Researcher: The target is a BON domain-containing protein from the Terrabacteria group, possibly just one domain of it. Its site spans a helix and neighbouring strands and loops, and the binder is a nanobody.

The target sequence is: MNTTRSIRITVRGRLSGHLAATFDGMTLVRGTGVTQLVGEVADQAHLHGLLSRVRDLGLELESVVVADPEPARPDREA

The starting nanobody is: QVQLVESGGGLVQAGGSLRLSCAASGYTSNIFTMGWFRQAPGKEREGVAAMLIGVDVALYADSVKGRFTISRDKGKNTVYLQMDSLKPEDTATYYCAADVLEGGRLSGEHWGQGTQVTVSS

Modeller: Numbering runs sequentially along each chain, without an antibody scheme. All structures and binding changes here come from computational predictions, not measurements. Each variant is compared with the incumbent, the best design so far.

Researcher: The first variant takes binder Leu101 to Arg and Gly104 to Phe, in CDR3. Leu101 rests against target Leu61, and Gly104 makes a backbone hydrogen bond with it.

Modeller: The pair comes out far behind in the prediction, with no reliable pose. A charge beside that leucine may be costly, or the ring may crowd the loop; the effects cannot be separated.

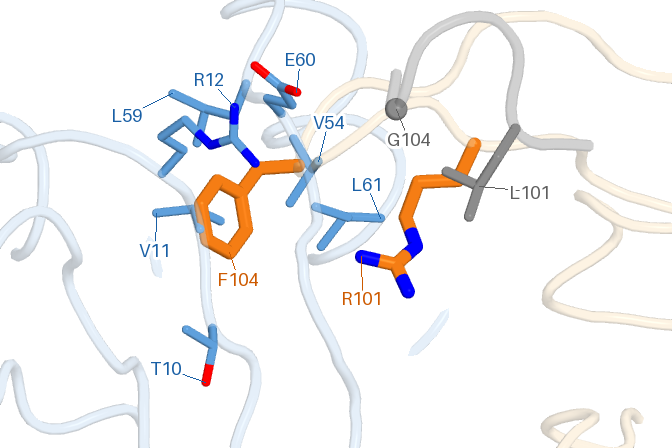
Leu101 to Arg and Gly104 to Phe, overlaid on the earlier pose near target Leu61, with old side chains gray, new ones orange and target residues blue. Each close-up shows one of several predicted models, with close polar atoms joined by dashes; the text counts only contacts that most of the models share.

Researcher: What about binder Leu59 to Met, in CDR2? The leucine sits against target Val41, Asp43 and Leu47.

Modeller: That is predicted to be harmful, and the docking becomes uncertain. Methionine is also hydrophobic, but its flexible chain may fit less snugly.

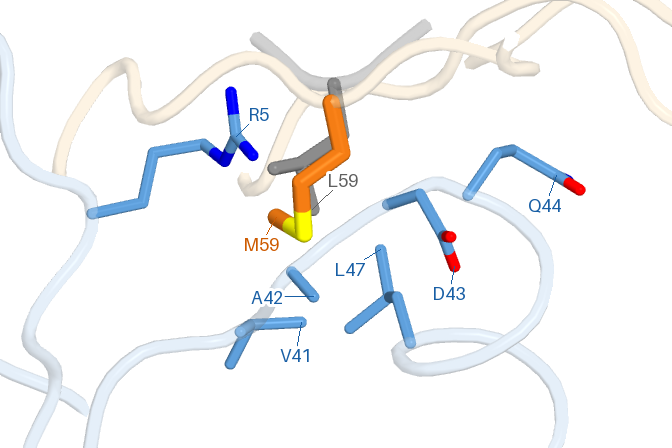
Leu59 to Met, near target Val41, Asp43 and Leu47.

Researcher: And binder Ser107 to Asp, in CDR3, where serine grazes target Arg55?

Modeller: It falls behind in the prediction. Aspartate could in principle pair with arginine, but no dependable pose emerges, and the contacts leave the loss unexplained.

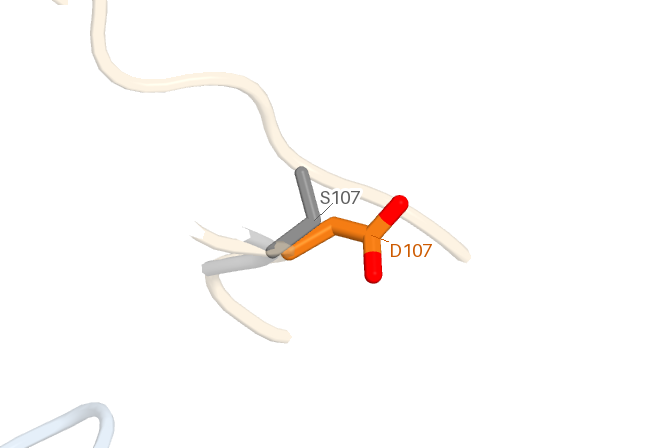
Ser107 to Asp, with no target residue close enough to draw.

Researcher: Next are binder Leu59 to Trp and Gly103 to Tyr. Leu59 meets target Val41, Asp43 and Leu47, while Gly103 in CDR3 brushes target Glu60.

Modeller: Together they are predicted to be harmful, leaving no clear binding arrangement. Either large ring could be too bulky.

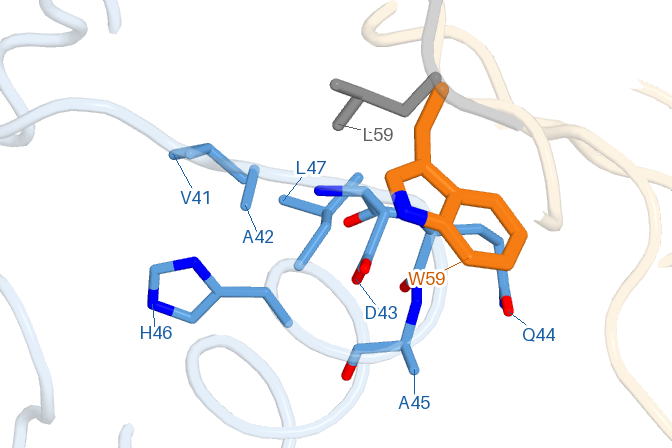
Leu59 to Trp, overlaid on the earlier pose near target Val41, Asp43 and Leu47.

Researcher: Does binder Leu59 to Ile suit those same three target residues?

Modeller: This variant comes out behind in the prediction, without a settled pose. Isoleucine matches leucine in size but branches nearer the backbone, so shape probably matters here.

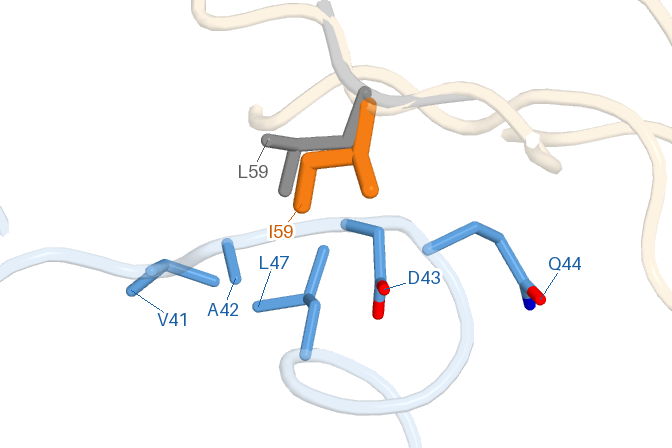
Leu59 to Ile, overlaid on the earlier pose near target Val41, Asp43 and Leu47.

Researcher: How about binder Glu109 to Pro, in CDR3? The glutamate hydrogen bonds to target His48.

Modeller: The replacement is predicted to be helpful and joins the incumbent. Proline gives up that bond and only skims target Arg55. The contacts don't explain the gain, though proline may stiffen the loop usefully.

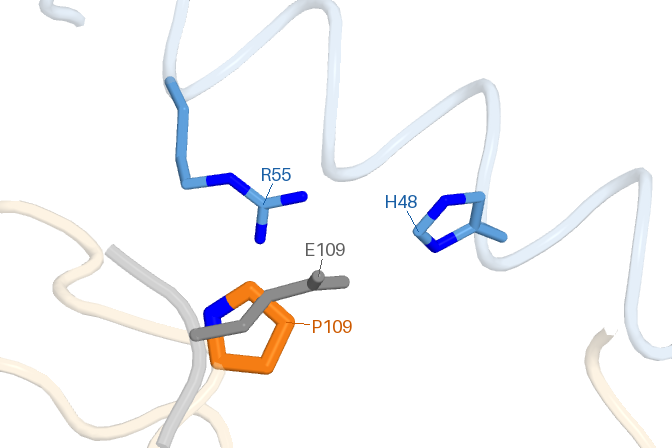
Glu109 to Pro, near target His48 and Arg55.

Researcher: Now take binder Phe32 to Gly and Gly103 to Lys. Phe32, in CDR1, covers target Leu51, Leu61 and Val64; Gly103 lightly meets target Glu60.

Modeller: The prediction puts this far behind, with no trustworthy pose. Removing the ring probably uncovers a hydrophobic patch, although the lysine may contribute.

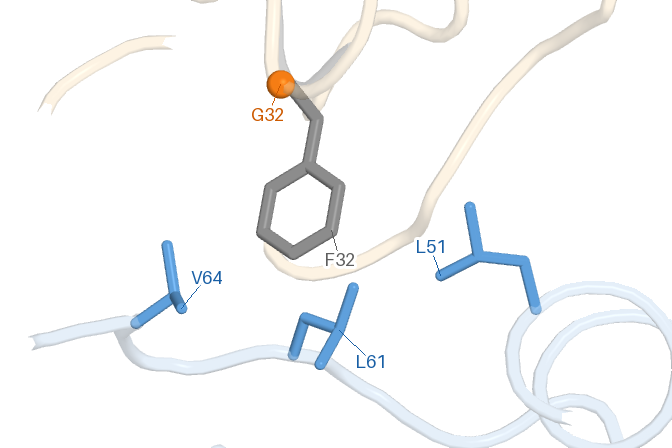
Phe32 to Gly, overlaid on the earlier pose near target Leu51, Leu61 and Val64.

Researcher: What of binder Arg105 to Ser, in CDR3? Arginine hydrogen bonds to the backbone of target Gly58.

Modeller: It is predicted to be harmless but no gain, so arginine stays. Serine only grazes target Leu59, suggesting the lost bond contributes little.

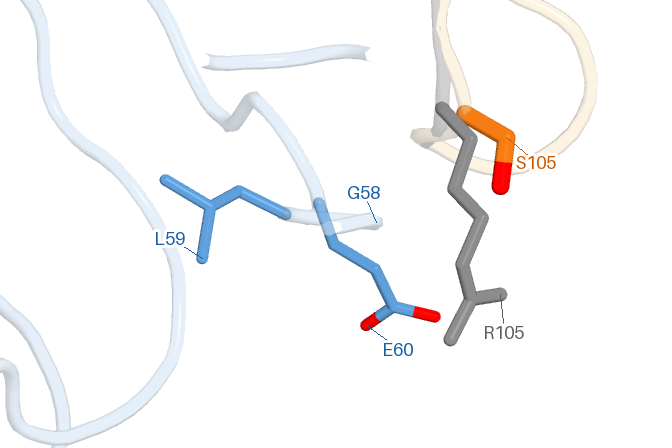
Arg105 to Ser, near target Gly58, Leu59 and Glu60.

Researcher: Consider binder Val55 to Leu with Pro109 to Glu. Val55, in CDR2, lies on target Val65 and Val66, and Pro109 skims target Arg55.

Modeller: That combination is predicted to be very harmful, and its placement is unreliable. It undoes the helpful proline, and leucine may also fit the strand poorly.

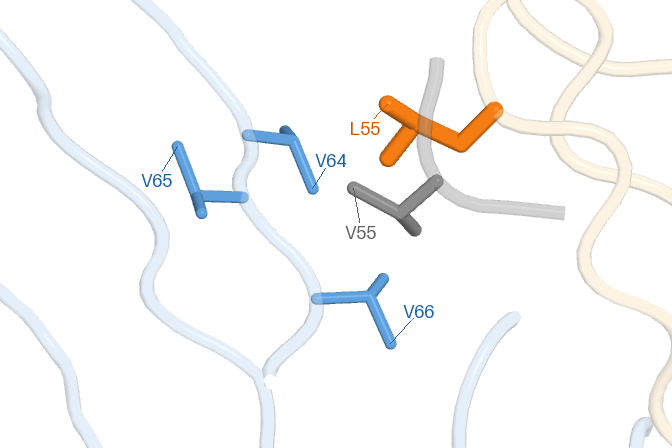
Val55 to Leu, near target Val64, Val65 and Val66.

Researcher: Then come binder Thr33 to Ala, in CDR1, and Gly104 to Arg. Thr33 brushes target Leu47 and Leu51; Gly104 has its backbone bond with target Leu61.

Modeller: This comes out ahead in the prediction, and both are carried forward. Ala33 just reaches target Leu51. Arg104 keeps the backbone bond and lies against target Arg12, Glu60 and Leu61. That added surface may outweigh the like charge of Arg12, but neither replacement is isolated here.

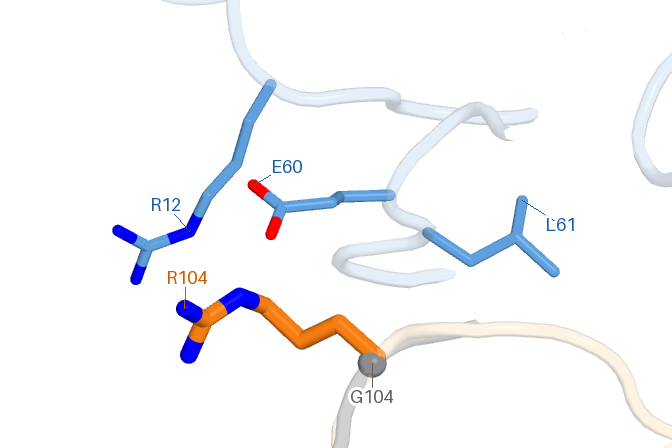
Gly104 to Arg, near target Arg12, Glu60 and Leu61.

Researcher: And binder Val55 to Ile, where valine contacts target Val65 and Val66?

Modeller: Predicted to be helpful, it becomes the incumbent. Isoleucine also reaches target Val64, although binder Leu59 loses a contact with target Gln44. Keeping valine's branching while adding a carbon probably covers the strand better.

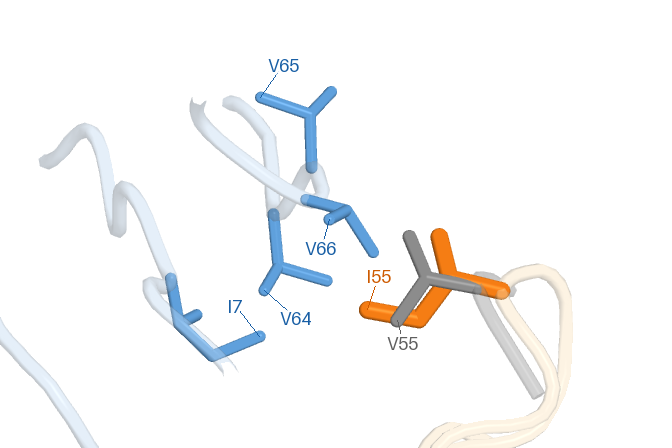
Val55 to Ile, near target Val64, Val65 and Val66.

Researcher: What happens with binder Arg105 to Leu? Here arginine bonds to target Gly58 and leans on it and Glu60.

Modeller: The prediction is about level, so the incumbent stands. Leucine retains only the Glu60 contact. As with serine, this position seems tolerant.

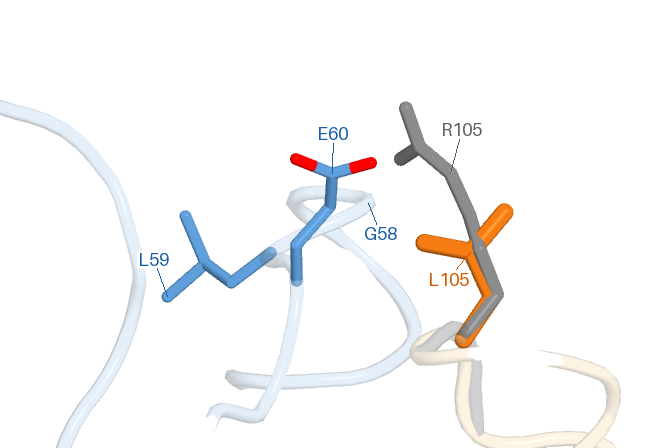
Arg105 to Leu, near target Gly58 and Glu60.

Researcher: How does binder Arg104 to Asn fare? Arginine touches target Arg12, Glu60 and Leu61, with the backbone bond to Leu61.

Modeller: It comes out behind in the prediction. Asparagine keeps the Glu60 and Leu61 contacts and adds a hydrogen bond to Leu61's backbone, but no longer reaches Arg12. Arginine's length, or its charge near target Glu60 and Glu62, seems to matter more.

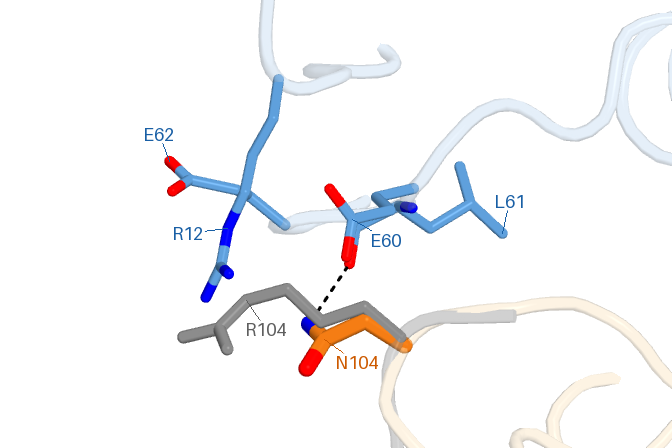
Arg104 to Asn, near target Arg12, Glu60, Leu61 and Glu62.

Researcher: Take binder Ile55 to Leu with Leu59 to Met. Ile55 spans target Val64 to Val66; Leu59 meets target Val41, Asp43 and Leu47.

Modeller: The pair is predicted to be harmful. Met59 adds target Arg5 and Gln44, but Leu55 loses target Val66, and binder Val57 loses target Ile7. Poorer strand packing may be responsible, though methionine alone was already unfavorable.

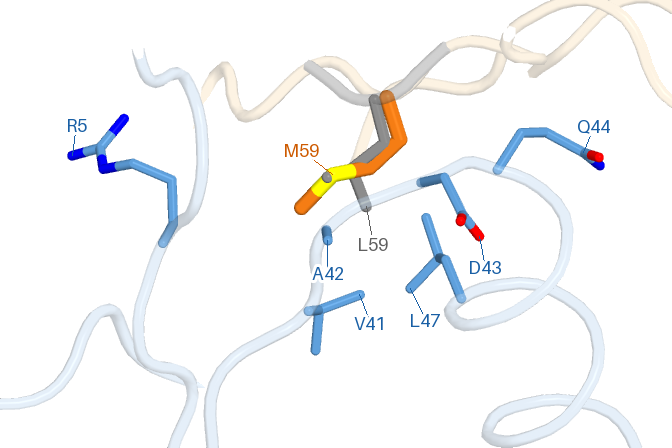
Leu59 to Met, near target Arg5, Val41, Asp43, Gln44 and Leu47.

Researcher: What about binder Phe32 to Leu and Asp99 to Phe? Phe32 covers target Leu51, Leu61 and Val64, and Asp99, in CDR3, forms a salt bridge with target Arg55.

Modeller: The prediction places this ahead, and the incumbent takes both. Leu32 keeps target Leu51 and Val64, while Phe99 settles on target His48 and Leu51. Binder Leu52 gains target Val64, and binder Leu106 loses target Leu61. Hydrophobic packing on the helix may outweigh the salt bridge, but the credit belongs to the pair.

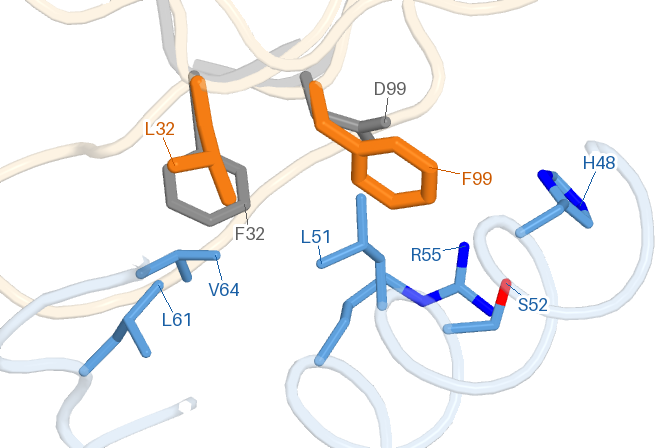
Phe32 to Leu and Asp99 to Phe, near target His48, Leu51, Arg55 and Val64.

Researcher: And binder Leu32 to Ser, at that contact with target Leu51 and Val64?

Modeller: It lands far behind in the prediction, with no convincing pose. A small polar side chain probably cannot cover this hydrophobic patch, which also fits the glycine variant.

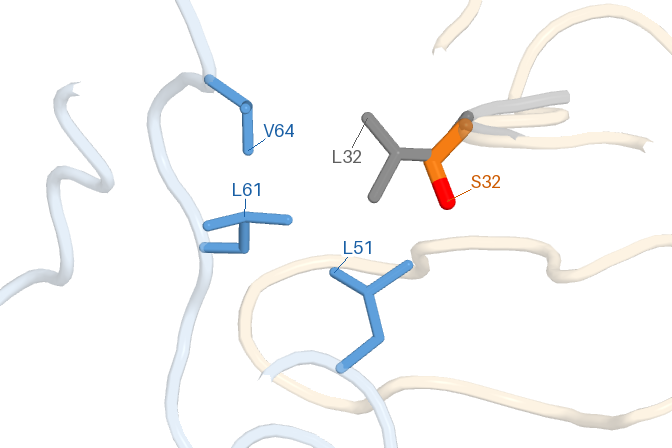
Leu32 to Ser, overlaid on the earlier pose near target Leu51, Leu61 and Val64.

Researcher: What of binder Ala33 to Thr with Ser107 to Gln? Ala33 grazes target Leu51, and Ser107 now has no lasting target contact.

Modeller: These are predicted to be harmful together. Thr33 brushes target Leu47 and Leu51, and Gln107 finds no stable partner, so the contacts offer no clear reason.

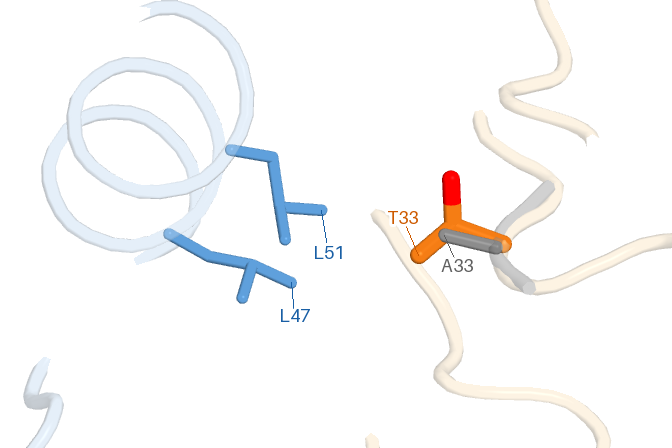
Ala33 to Thr, near target Leu47 and Leu51.

Researcher: Which design is best overall?

Modeller: The one carrying Leu32, Ala33, Ile55, Phe99, Arg104 and Pro109. It comes out far ahead of the start in the prediction, with a confidently modelled interface.

Its sequence is: QVQLVESGGGLVQAGGSLRLSCAASGYTSNILAMGWFRQAPGKEREGVAAMLIGIDVALYADSVKGRFTISRDKGKNTVYLQMDSLKPEDTATYYCAAFVLEGRRLSGPHWGQGTQVTVSS

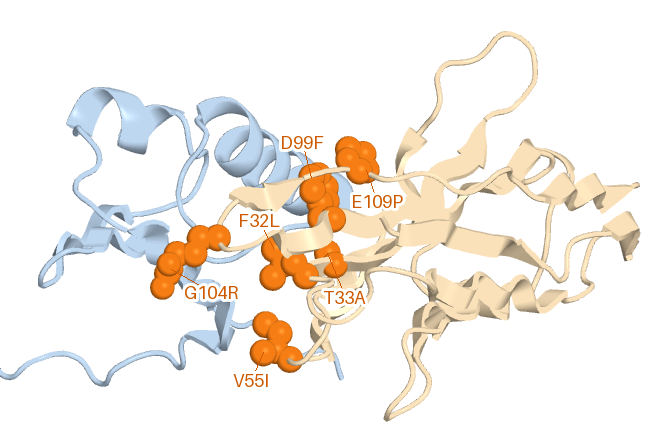
The final complex, with the target pale blue, the binder pale orange and changed side chains as orange spheres.

Researcher: So what does this target want from a binder?

Modeller: The predictions favor well-fitted hydrophobic cover. Binder Leu32 and Phe99, adopted together, flank target Leu51, with Leu52, Leu106 and framework Phe37 also covering the helix. Binder Ile55 suits the strand at target Val65 and Val66, and binder position 59 prefers leucine against target Val41, Asp43 and Leu47.

At target Leu61, they favor keeping binder Leu101 and the backbone bond from position 104. Arginine there beats asparagine and, in the final model, forms a salt bridge with target Glu62. Binder position 109 prefers proline to glutamate, while 105 tolerates serine or leucine.

They argue against small or polar residues at binder position 32, methionine or isoleucine at 59 and aspartate at 107. Leucine at 55 is also doubtful, though it appears only alongside other replacements.